The target is a DUF4255 domain-containing protein from Cyanophyceae.

Target sequence: MSNYLAIATVTATIQRVLQSAIQTEMEGALVTTVRPSELGKGTPEHGVNIFLYQVITNPALHNIDATPFRSKGKPVKRQAALDLYYMLSFYGNDNVLQPQQLLGSVVSTLNEKRMITSQMIRETIEDASYSFLEDSNLADQIQQMNIVPLDLNLEDLSKTWSVFFQTPYVLSIAYKVLVVMLEGEEAAKRALPVRDRDLGKMVGRRGLDDLLT

Starting binder sequence: HSSPEDRAARRALYEALAERARRLIAQMRPVAERIDETDDGEELERLMAEFIDLVNQLVYALFLRRRIRKAS

Backbone model:
Amino acid sequence: MSNYLAIATVTATIQRVLQSAIQTEMEGALVTTVRPSELGKGTPEHGVNIFLYQVITNPALHNIDATPFRSKGKPVKRQAALDLYYMLSFYGNDNVLQPQQLLGSVVSTLNEKRMITSQMIRETIEDASYSFLEDSNLADQIQQMNIVPLDLNLEDLSKTWSVFFQTPYVLSIAYKVLVVMLEGEEAAKRALPVRDRDLGKMVGRRGLDDLLT
Amino acid sequence: HSSPEDRAARRALYEALAERARRLIAQMRPVAERIDETDDGEELERLMAEFIDLVNQLVYALFLRRRIRKAS
């Protein structure tokens, strides 16, 4: 059972959603996921950077114990909740306010996409370029994703940037994503039949190569 | 209209990014397993930072693979 790819899948899904939004507003703009210190070192001249900087287990949902009444009509499940913390940074030509334009597009998009659906996650996993996800049923394992803006004042944002990134400040905002997912034996039984082809899912050997030729 | 050489170059880059994704996933697995096992807060912090760094790198590698595929 490999829930460790769930965080990457969530990150990739957010990236796909934001990329679709910004490319219609600013030609050539890309969504990257590099360390902030790597911005300007082979990255696009303008764009949005998504940087996951903290992951916290939410204990309120962990290891739910069954009672007779809670398990009635439904099997006992193990659930995990993760709080994922993202720093979104906006960069480009300041003379024409590209960072501010990108910020506006992203905020508008995330106000519309407050909840990342299982279908959005499935679209990520089913993309041939993302076939390296070990468990093809990660969309069924991720039950809920809520995107919440973090209300960071300028001082806290500046301190975070100076301490963690050691690079000049770039226009940035923060978001938290709450992810609730199934763990363990229940996820395996619901998600995937056991097959001798598990190695094939990790590599995507035939589908990816065929698409390129 | 792309030439056979252009298609080969795109495939080579696409496969190089695939190899990087495989290496990143292989590095993530033991880190995740140790995160699940440890009861040492300092070790957990160090392992989580390593895991986060690998996640950001993997997502970017997969994004670049998607861009190569869509450009063709």

Every structure and outcome here reflects a computed prediction of the interface, and none was measured in a lab.

## Phe51Ala and Leu58Ile

The first candidate, Phe51Ala with Leu58Ile, was a far poorer predicted binder than the starting design, which stayed the baseline. The binder's Phe51 had rested against the target's Tyr4 and Ile7, while Leu58 only grazed the target. No reliable pose emerged. Losing the aromatic ring may have left a hydrophobic gap, though either change could have been responsible.

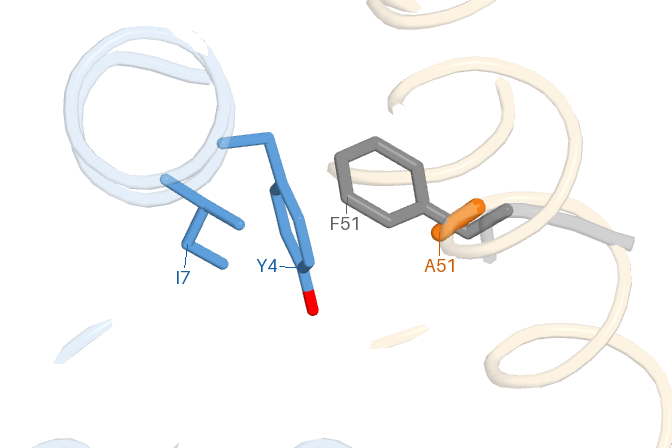
Phe51Ala beside the target's Tyr4 and Ile7, with the old side chain in gray, the new one in orange and target residues in blue. Throughout, dashed lines are the polar contacts of just the one model drawn; the discussion ignores those that don't recur across predictions.

## Asn56Pro and Arg69Asn

Asn56Pro with Arg69Asn was expected to hurt badly, and left no trustworthy pose. The binder's Asn56 had hydrogen-bonded with the target's Thr33 and the backbone of its Leu52, and Arg69 had formed a salt bridge with target Asp127. Proline cannot donate hydrogen bonds and tends to break helices, so it probably suited the binder's second helix poorly.

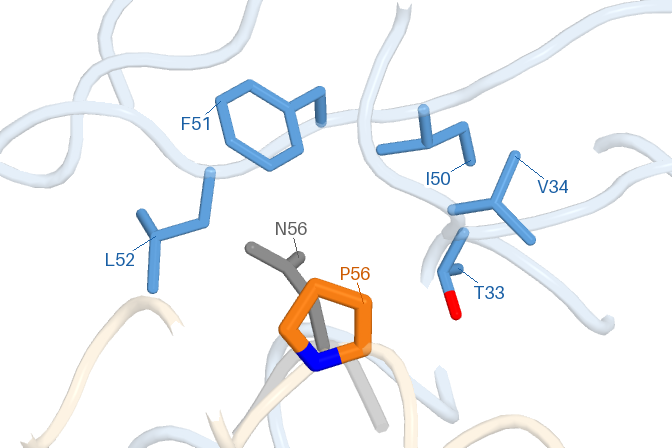
Asn56Pro laid onto the earlier pose, near the target's Thr33, Phe51 and Leu52.

## Glu37Ala and Tyr60Asn

Together, Glu37Ala and Tyr60Asn were predicted to be helpful, and both were carried into a new baseline. Binder position 37 had no steady target contact either way. Tyr60 had lain against the target's Thr32 and Val34, with a backbone hydrogen bond to Thr33. Asn60 kept that bond, packed against Thr33 and added a bond to its backbone. A small amide may suit this strand edge better than a bulky ring, although the changes were never separated.

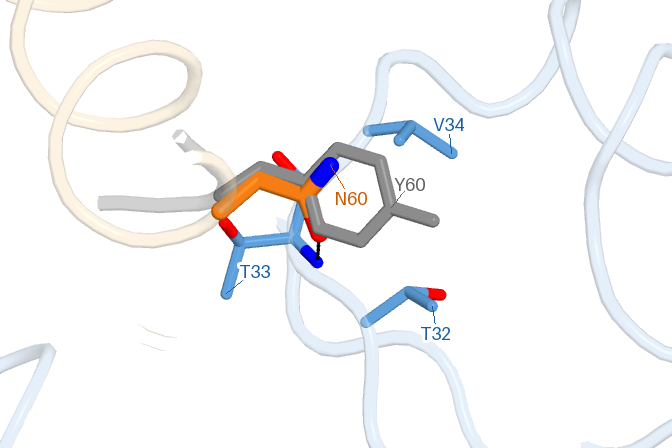
Tyr60Asn beside the target's Thr32, Thr33 and Val34.

## Ala21Thr and Asp36Tyr

The candidate with Ala21Thr and Asp36Tyr was a much poorer predicted binder. On the binder's first helix, Thr21 still met the target's Phe132, and Tyr36 brushed target Leu212 where aspartate had made no steady contact. The pose shifted, however, pulling the binder's Ala18 and Arg65 off Phe132 and its Ile25 off Tyr4. Added bulk at either position may have unseated the helices.

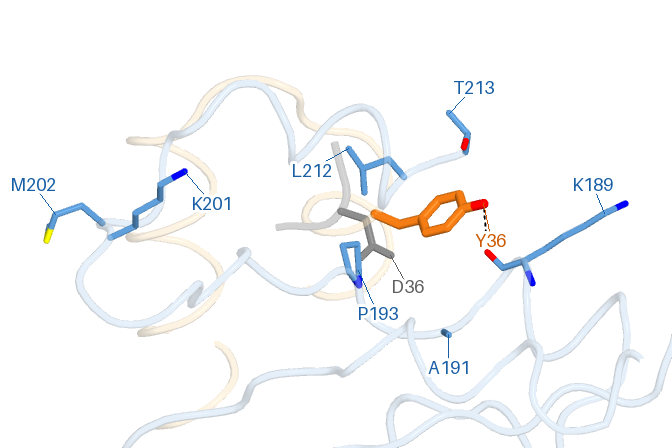
Asp36Tyr near the target's Pro193, Met202 and Leu212.

## Ala32Gly and Arg66Leu

Ala32Gly and Arg66Leu were jointly predicted to be very harmful. Glycine lost the binder's contact with target Tyr4 and may have loosened the helix. Leu66 escaped arginine's like-charge encounter with target Arg16, but gave up the Asp127 salt bridge and packing on Tyr130, holding only Ser129. The binder's Asn60 also lost its bond to the Thr33 backbone. Any relief from repulsion was apparently outweighed.

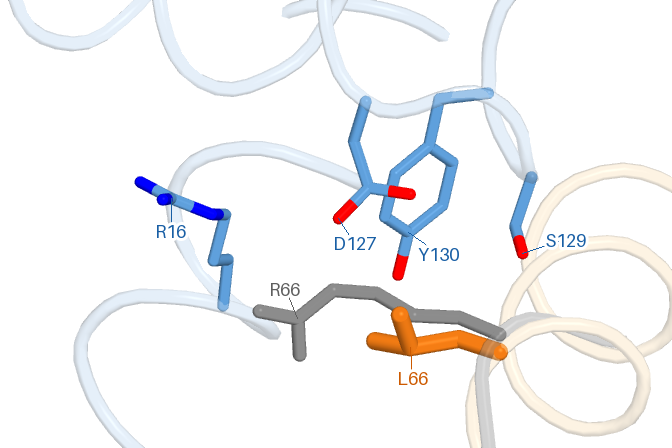
Arg66Leu among the target's Arg16, Asp127, Ser129 and Tyr130.

## Tyr14Phe and Asn56Ala

Combining Tyr14Phe with Asn56Ala was expected to hurt severely, and no dependable pose was found. The binder's Tyr14 had only skimmed target Ser129, making Asn56 the likelier cause. Alanine favors helices, so helix breaking could not explain both results at position 56. What alanine and proline both lack is an amide side chain to bond with the target's backbone.

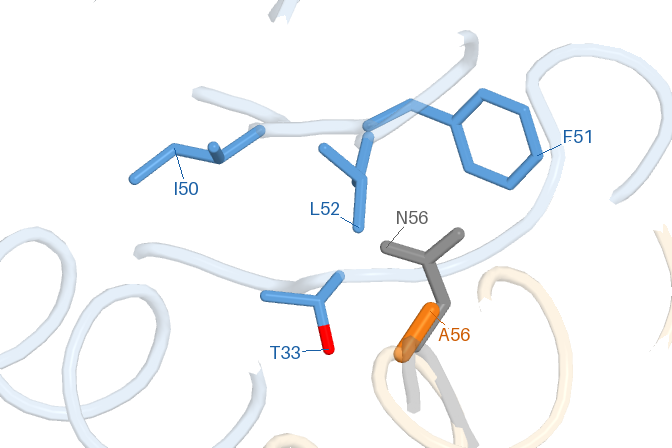
Asn56Ala laid onto the earlier pose, near the target's Thr33, Phe51 and Leu52.

## Asp36Glu and Ile52Phe

Asp36Glu with Ile52Phe gave a far poorer predicted binder with no settled pose. The binder's Ile52 had fitted along the target strand from Leu52 to Val55, where a larger, rigid ring might not fit. Asp36Glu was a mild change at a position without steady contacts, but it could not be cleared of blame.

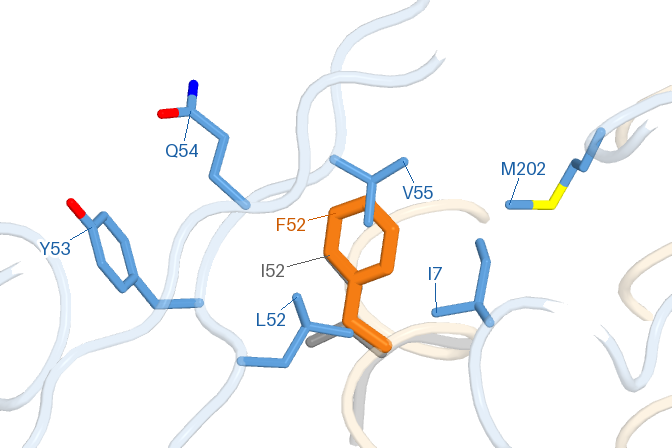
Ile52Phe laid onto the earlier pose, beside the target's Leu52, Tyr53, Gln54 and Val55.

## Glu33Phe and Phe51Met

Glu33Phe plus Phe51Met was predicted to be harmful. Binder position 33 made no steady contact before or after. Met51 still reached the target's Tyr4 but lost Ile7, while the binder's Ile25 left Tyr4 and Leu5 and its Arg29 stopped hydrogen-bonding to Tyr4. A flexible chain may support this hydrophobic cluster less well than a flat ring.

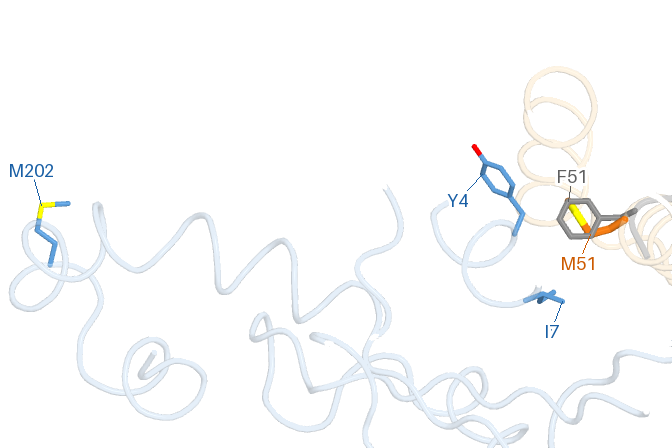
Phe51Met near the target's Tyr4 and Ile7.

## Asp53Gln and Leu62Phe

The pairing of Asp53Gln and Leu62Phe was expected to hurt. Neutral glutamine reduced the binder's salt bridge with target Arg35 to a glancing touch, whereas Phe62 kept leucine's partners, the target's Tyr130, Phe132 and Leu133. The binder's Arg29 and Asn60 also lost hydrogen bonds. The missing charge was a plausible cause, though the larger ring may have contributed.

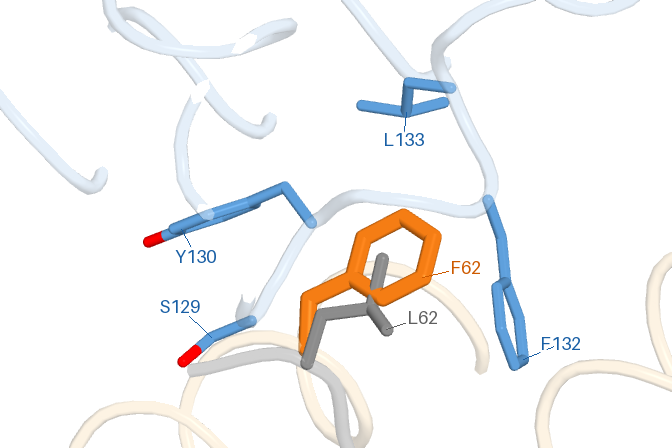
Leu62Phe against the target's Tyr130, Phe132 and Leu133.

## Leu58Pro and Arg67Ser

With Leu58Pro and Arg67Ser, the candidate was a much poorer predicted binder and lacked a credible pose. The binder's Leu58 had only lightly touched the target's Ala8 and Leu133, but a mid-helix proline could have distorted the surface around it. Serine was also probably too short to replace Arg67 against target Leu30.

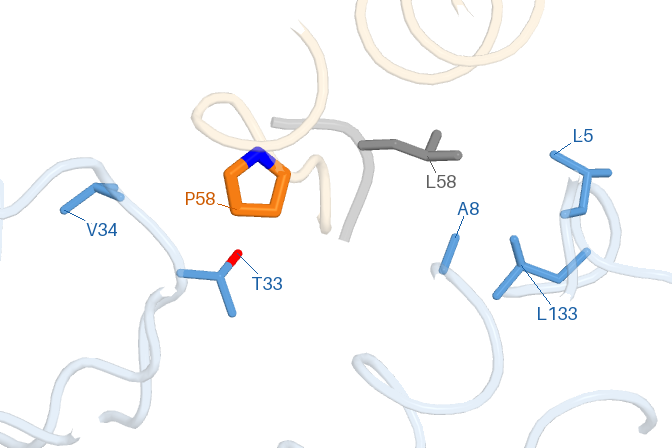
Leu58Pro laid onto the earlier pose, near the target's Ala8 and Leu133.

## Asp36Pro and Leu62Met

Asp36Pro alongside Leu62Met was predicted to be highly harmful. Met62 retained leucine's target partners, but the pose moved and Pro36 landed on target Leu182. The binder's Ile25, Phe51 and Val55 lost the target's Leu5, Tyr4 and Leu52, respectively. Every replacement of Asp36 had accompanied a large drop, hinting at a role in the binder's own shape that target contacts did not reveal.

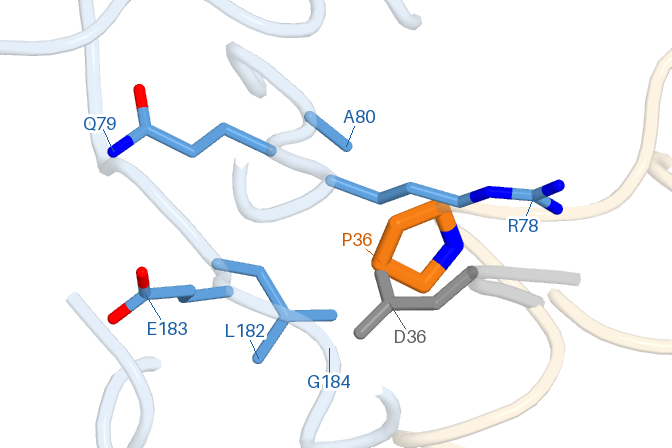
Asp36Pro near the target's Leu182, with the old binder laid onto the new pose.

## Ile35Phe and Leu62Ile

Ile35Phe and Leu62Ile were predicted to be harmless, but offered no advance on the baseline. The binder's Phe35 just reached target Pro193, and Ile62 preserved packing on Tyr130, Phe132 and Leu133, suggesting that this greasy patch accepted either isomer. The binder's Ala32 left target Tyr4 and its Arg69 lost the Asp127 salt bridge, with no evident net cost.

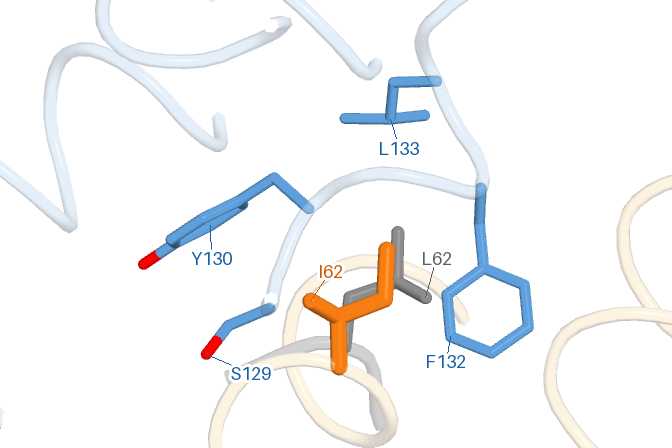
Leu62Ile against the target's Tyr130, Phe132 and Leu133.

## Glu5Ala and Phe63Ala

The candidate carrying Glu5Ala and Phe63Ala was a better predicted binder and became the baseline, keeping both changes. Binder position 5 had no steady contact in either form. Phe63 had touched the target's Gln15, Gln19 and Leu30, whereas alanine met only Gln15. The binder's Val59 now reached Gln15 and its Arg67 bonded to the Gly28 backbone, although its Phe51 left Tyr4. Removing the ring may have let the helix settle better, but Glu5Ala could also have contributed.

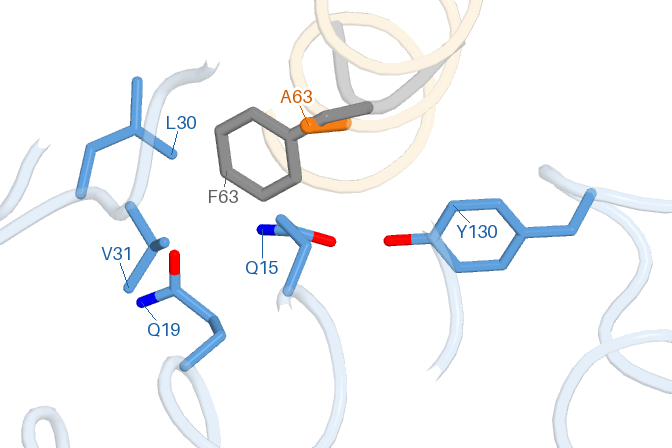
Phe63Ala near the target's Gln15, Gln19 and Leu30.

## Arg34Gln and Arg67Gln

Arg34Gln with Arg67Gln was expected neither to help nor to hurt, so the baseline stood. Binder position 34 remained without steady contacts. Gln67 lost the bond to target Gly28 but kept Leu30 and picked up Gln19. Meanwhile the binder's Phe51 regained Tyr4 and its Arg65 lost a bond to the Ser129 backbone. A positive charge seemed dispensable at position 67.

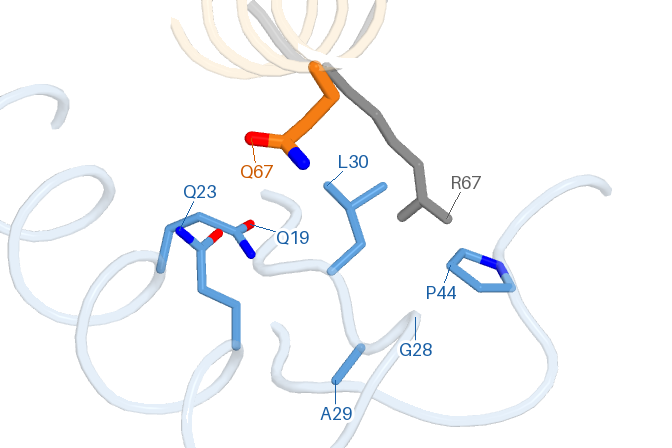
Arg67Gln beside the target's Gln19, Gly28 and Leu30.

## Glu45Leu and Phe51Trp

Glu45Leu and Phe51Trp together were expected to hurt greatly, and yielded no convincing pose. The binder's Glu45 had made no steady contact, while Phe51 had sat against target Ile7. Tryptophan may have been too large there. With alanine and methionine also faring poorly, phenylalanine looked the best fit, though every replacement came with another change.

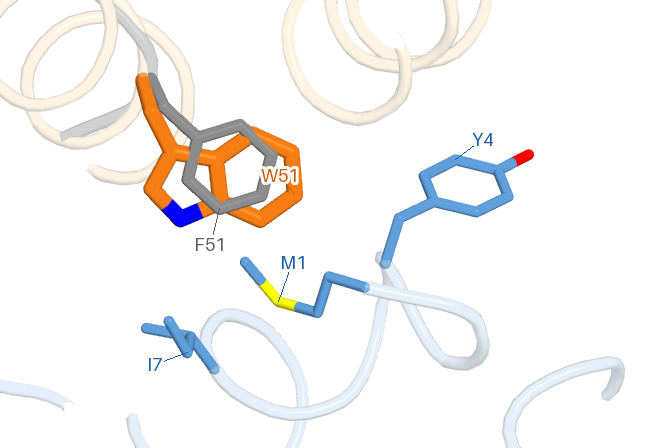
Phe51Trp laid onto the earlier pose, near the target's Tyr4 and Ile7.

## Ile35Met and Leu62Pro

Ile35Met plus Leu62Pro was predicted to be harmless and was not adopted. Met35 made no steady contact, and Pro62 exchanged target Leu133 for Ser129 while keeping Tyr130 and Phe132. The pose shifted: the binder's Ala18 and Arg22 left Phe132 as its Leu58 arrived there, with further gains and losses elsewhere. These may have balanced, but the contacts did not really explain why a helical proline was tolerated.

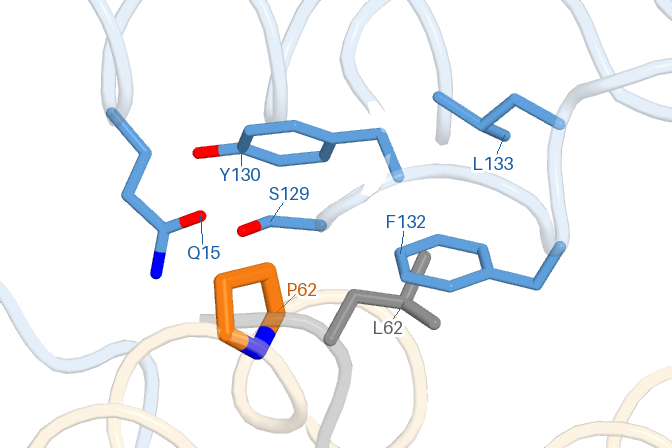
Leu62Pro near the target's Ser129, Tyr130 and Phe132.

## Ile25Val and Val55Thr

Ile25Val with Val55Thr was about as good a predicted binder as the baseline, which remained. The shorter Val25 kept the target's Tyr4 and Leu5 but no longer reached Phe132. Thr55 retained the target's Ile7, Ala8 and Leu52, probably because threonine shares valine's branched shape despite its polar hydroxyl. The binder's Val59 slipped off Gln15.

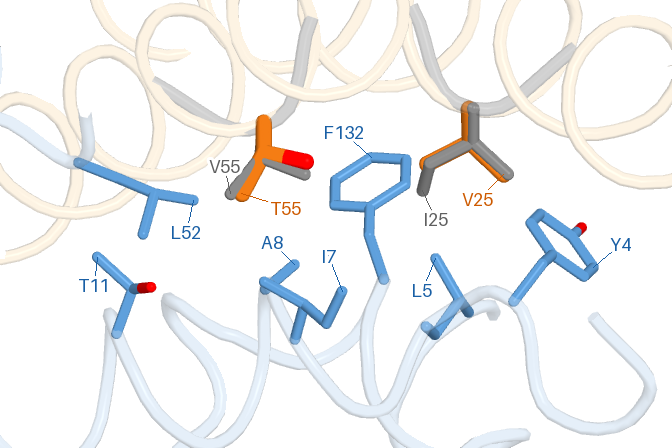
Val55Thr and Ile25Val near the target's Tyr4, Leu5, Ile7, Ala8 and Leu52.

## Ile25Val and Met28Leu

Pairing Ile25Val with Met28Leu was predicted to be harmless, without displacing the baseline. Val25 again lost only target Phe132, Leu28 took over methionine's contact with Tyr4, and the binder's Arg67 gained packing on Gly28. Modest hydrophobic swaps seemed acceptable on this face of the first helix.

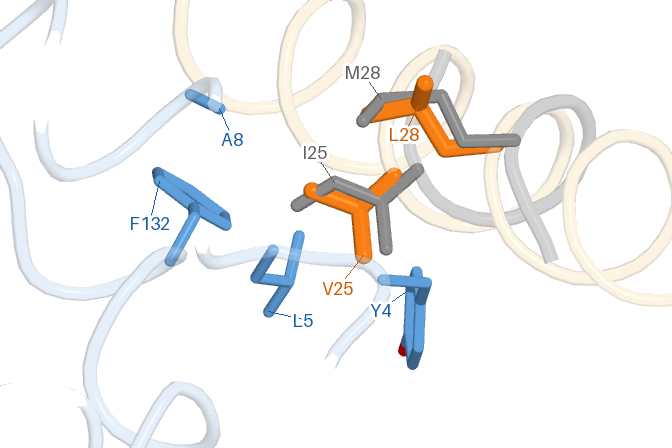
Ile25Val and Met28Leu beside the target's Tyr4, Leu5 and Phe132.

## The best design

The best design carried Glu5Ala, Glu37Ala, Tyr60Asn and Phe63Ala. It was a better predicted binder than the start, with a confidently modelled interface.

Final sequence: HSSPADRAARRALYEALAERARRLIAQMRPVAERIDATDDGEELERLMAEFIDLVNQLVNALALRRRIRKAS

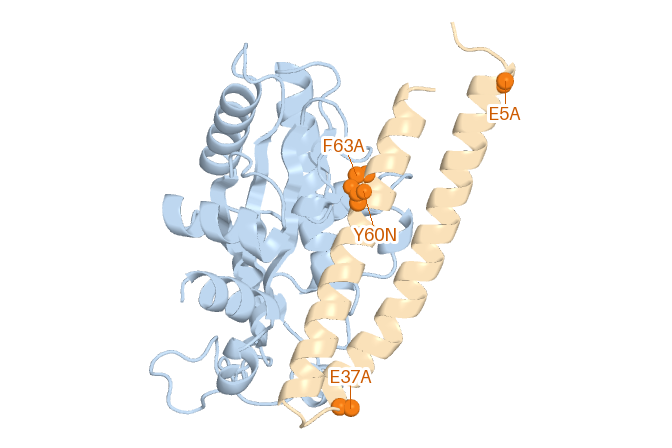
The whole final complex, with the target in pale blue, the binder in pale orange and side chains that differ from the start as orange spheres.

## What this target wants

Because changes came in pairs, the lessons for individual positions remain inferences. The predictions favored a hydrophobic core on the binder's second helix: Phe51 against the target's Ile7, Ile52 along its Leu52 to Val55 strand, and small branched residues at 55 and 59 against its Ala8. Leucine or isoleucine at binder position 62 suited the target's Tyr130 and Phe132, while aliphatic residues at 25 and 28 covered its Tyr4.

Around that core, the predictions favored amides at binder positions 56 and 60 to bond with the target's backbone at Leu52 and Thr33, and a small residue at 63 facing its Gln15. They also supported keeping the binder's Asp53 and Arg66, which could pair with the target's Arg35 and Asp127.

The changes to avoid, on these predictions, were replacing the binder's Phe51, Asn56 or Asp36, enlarging position 52, and putting glycine at 32 or proline at 58. Bulkier side chains brought no predicted gain, and both improvements came with trading an interface aromatic for something smaller.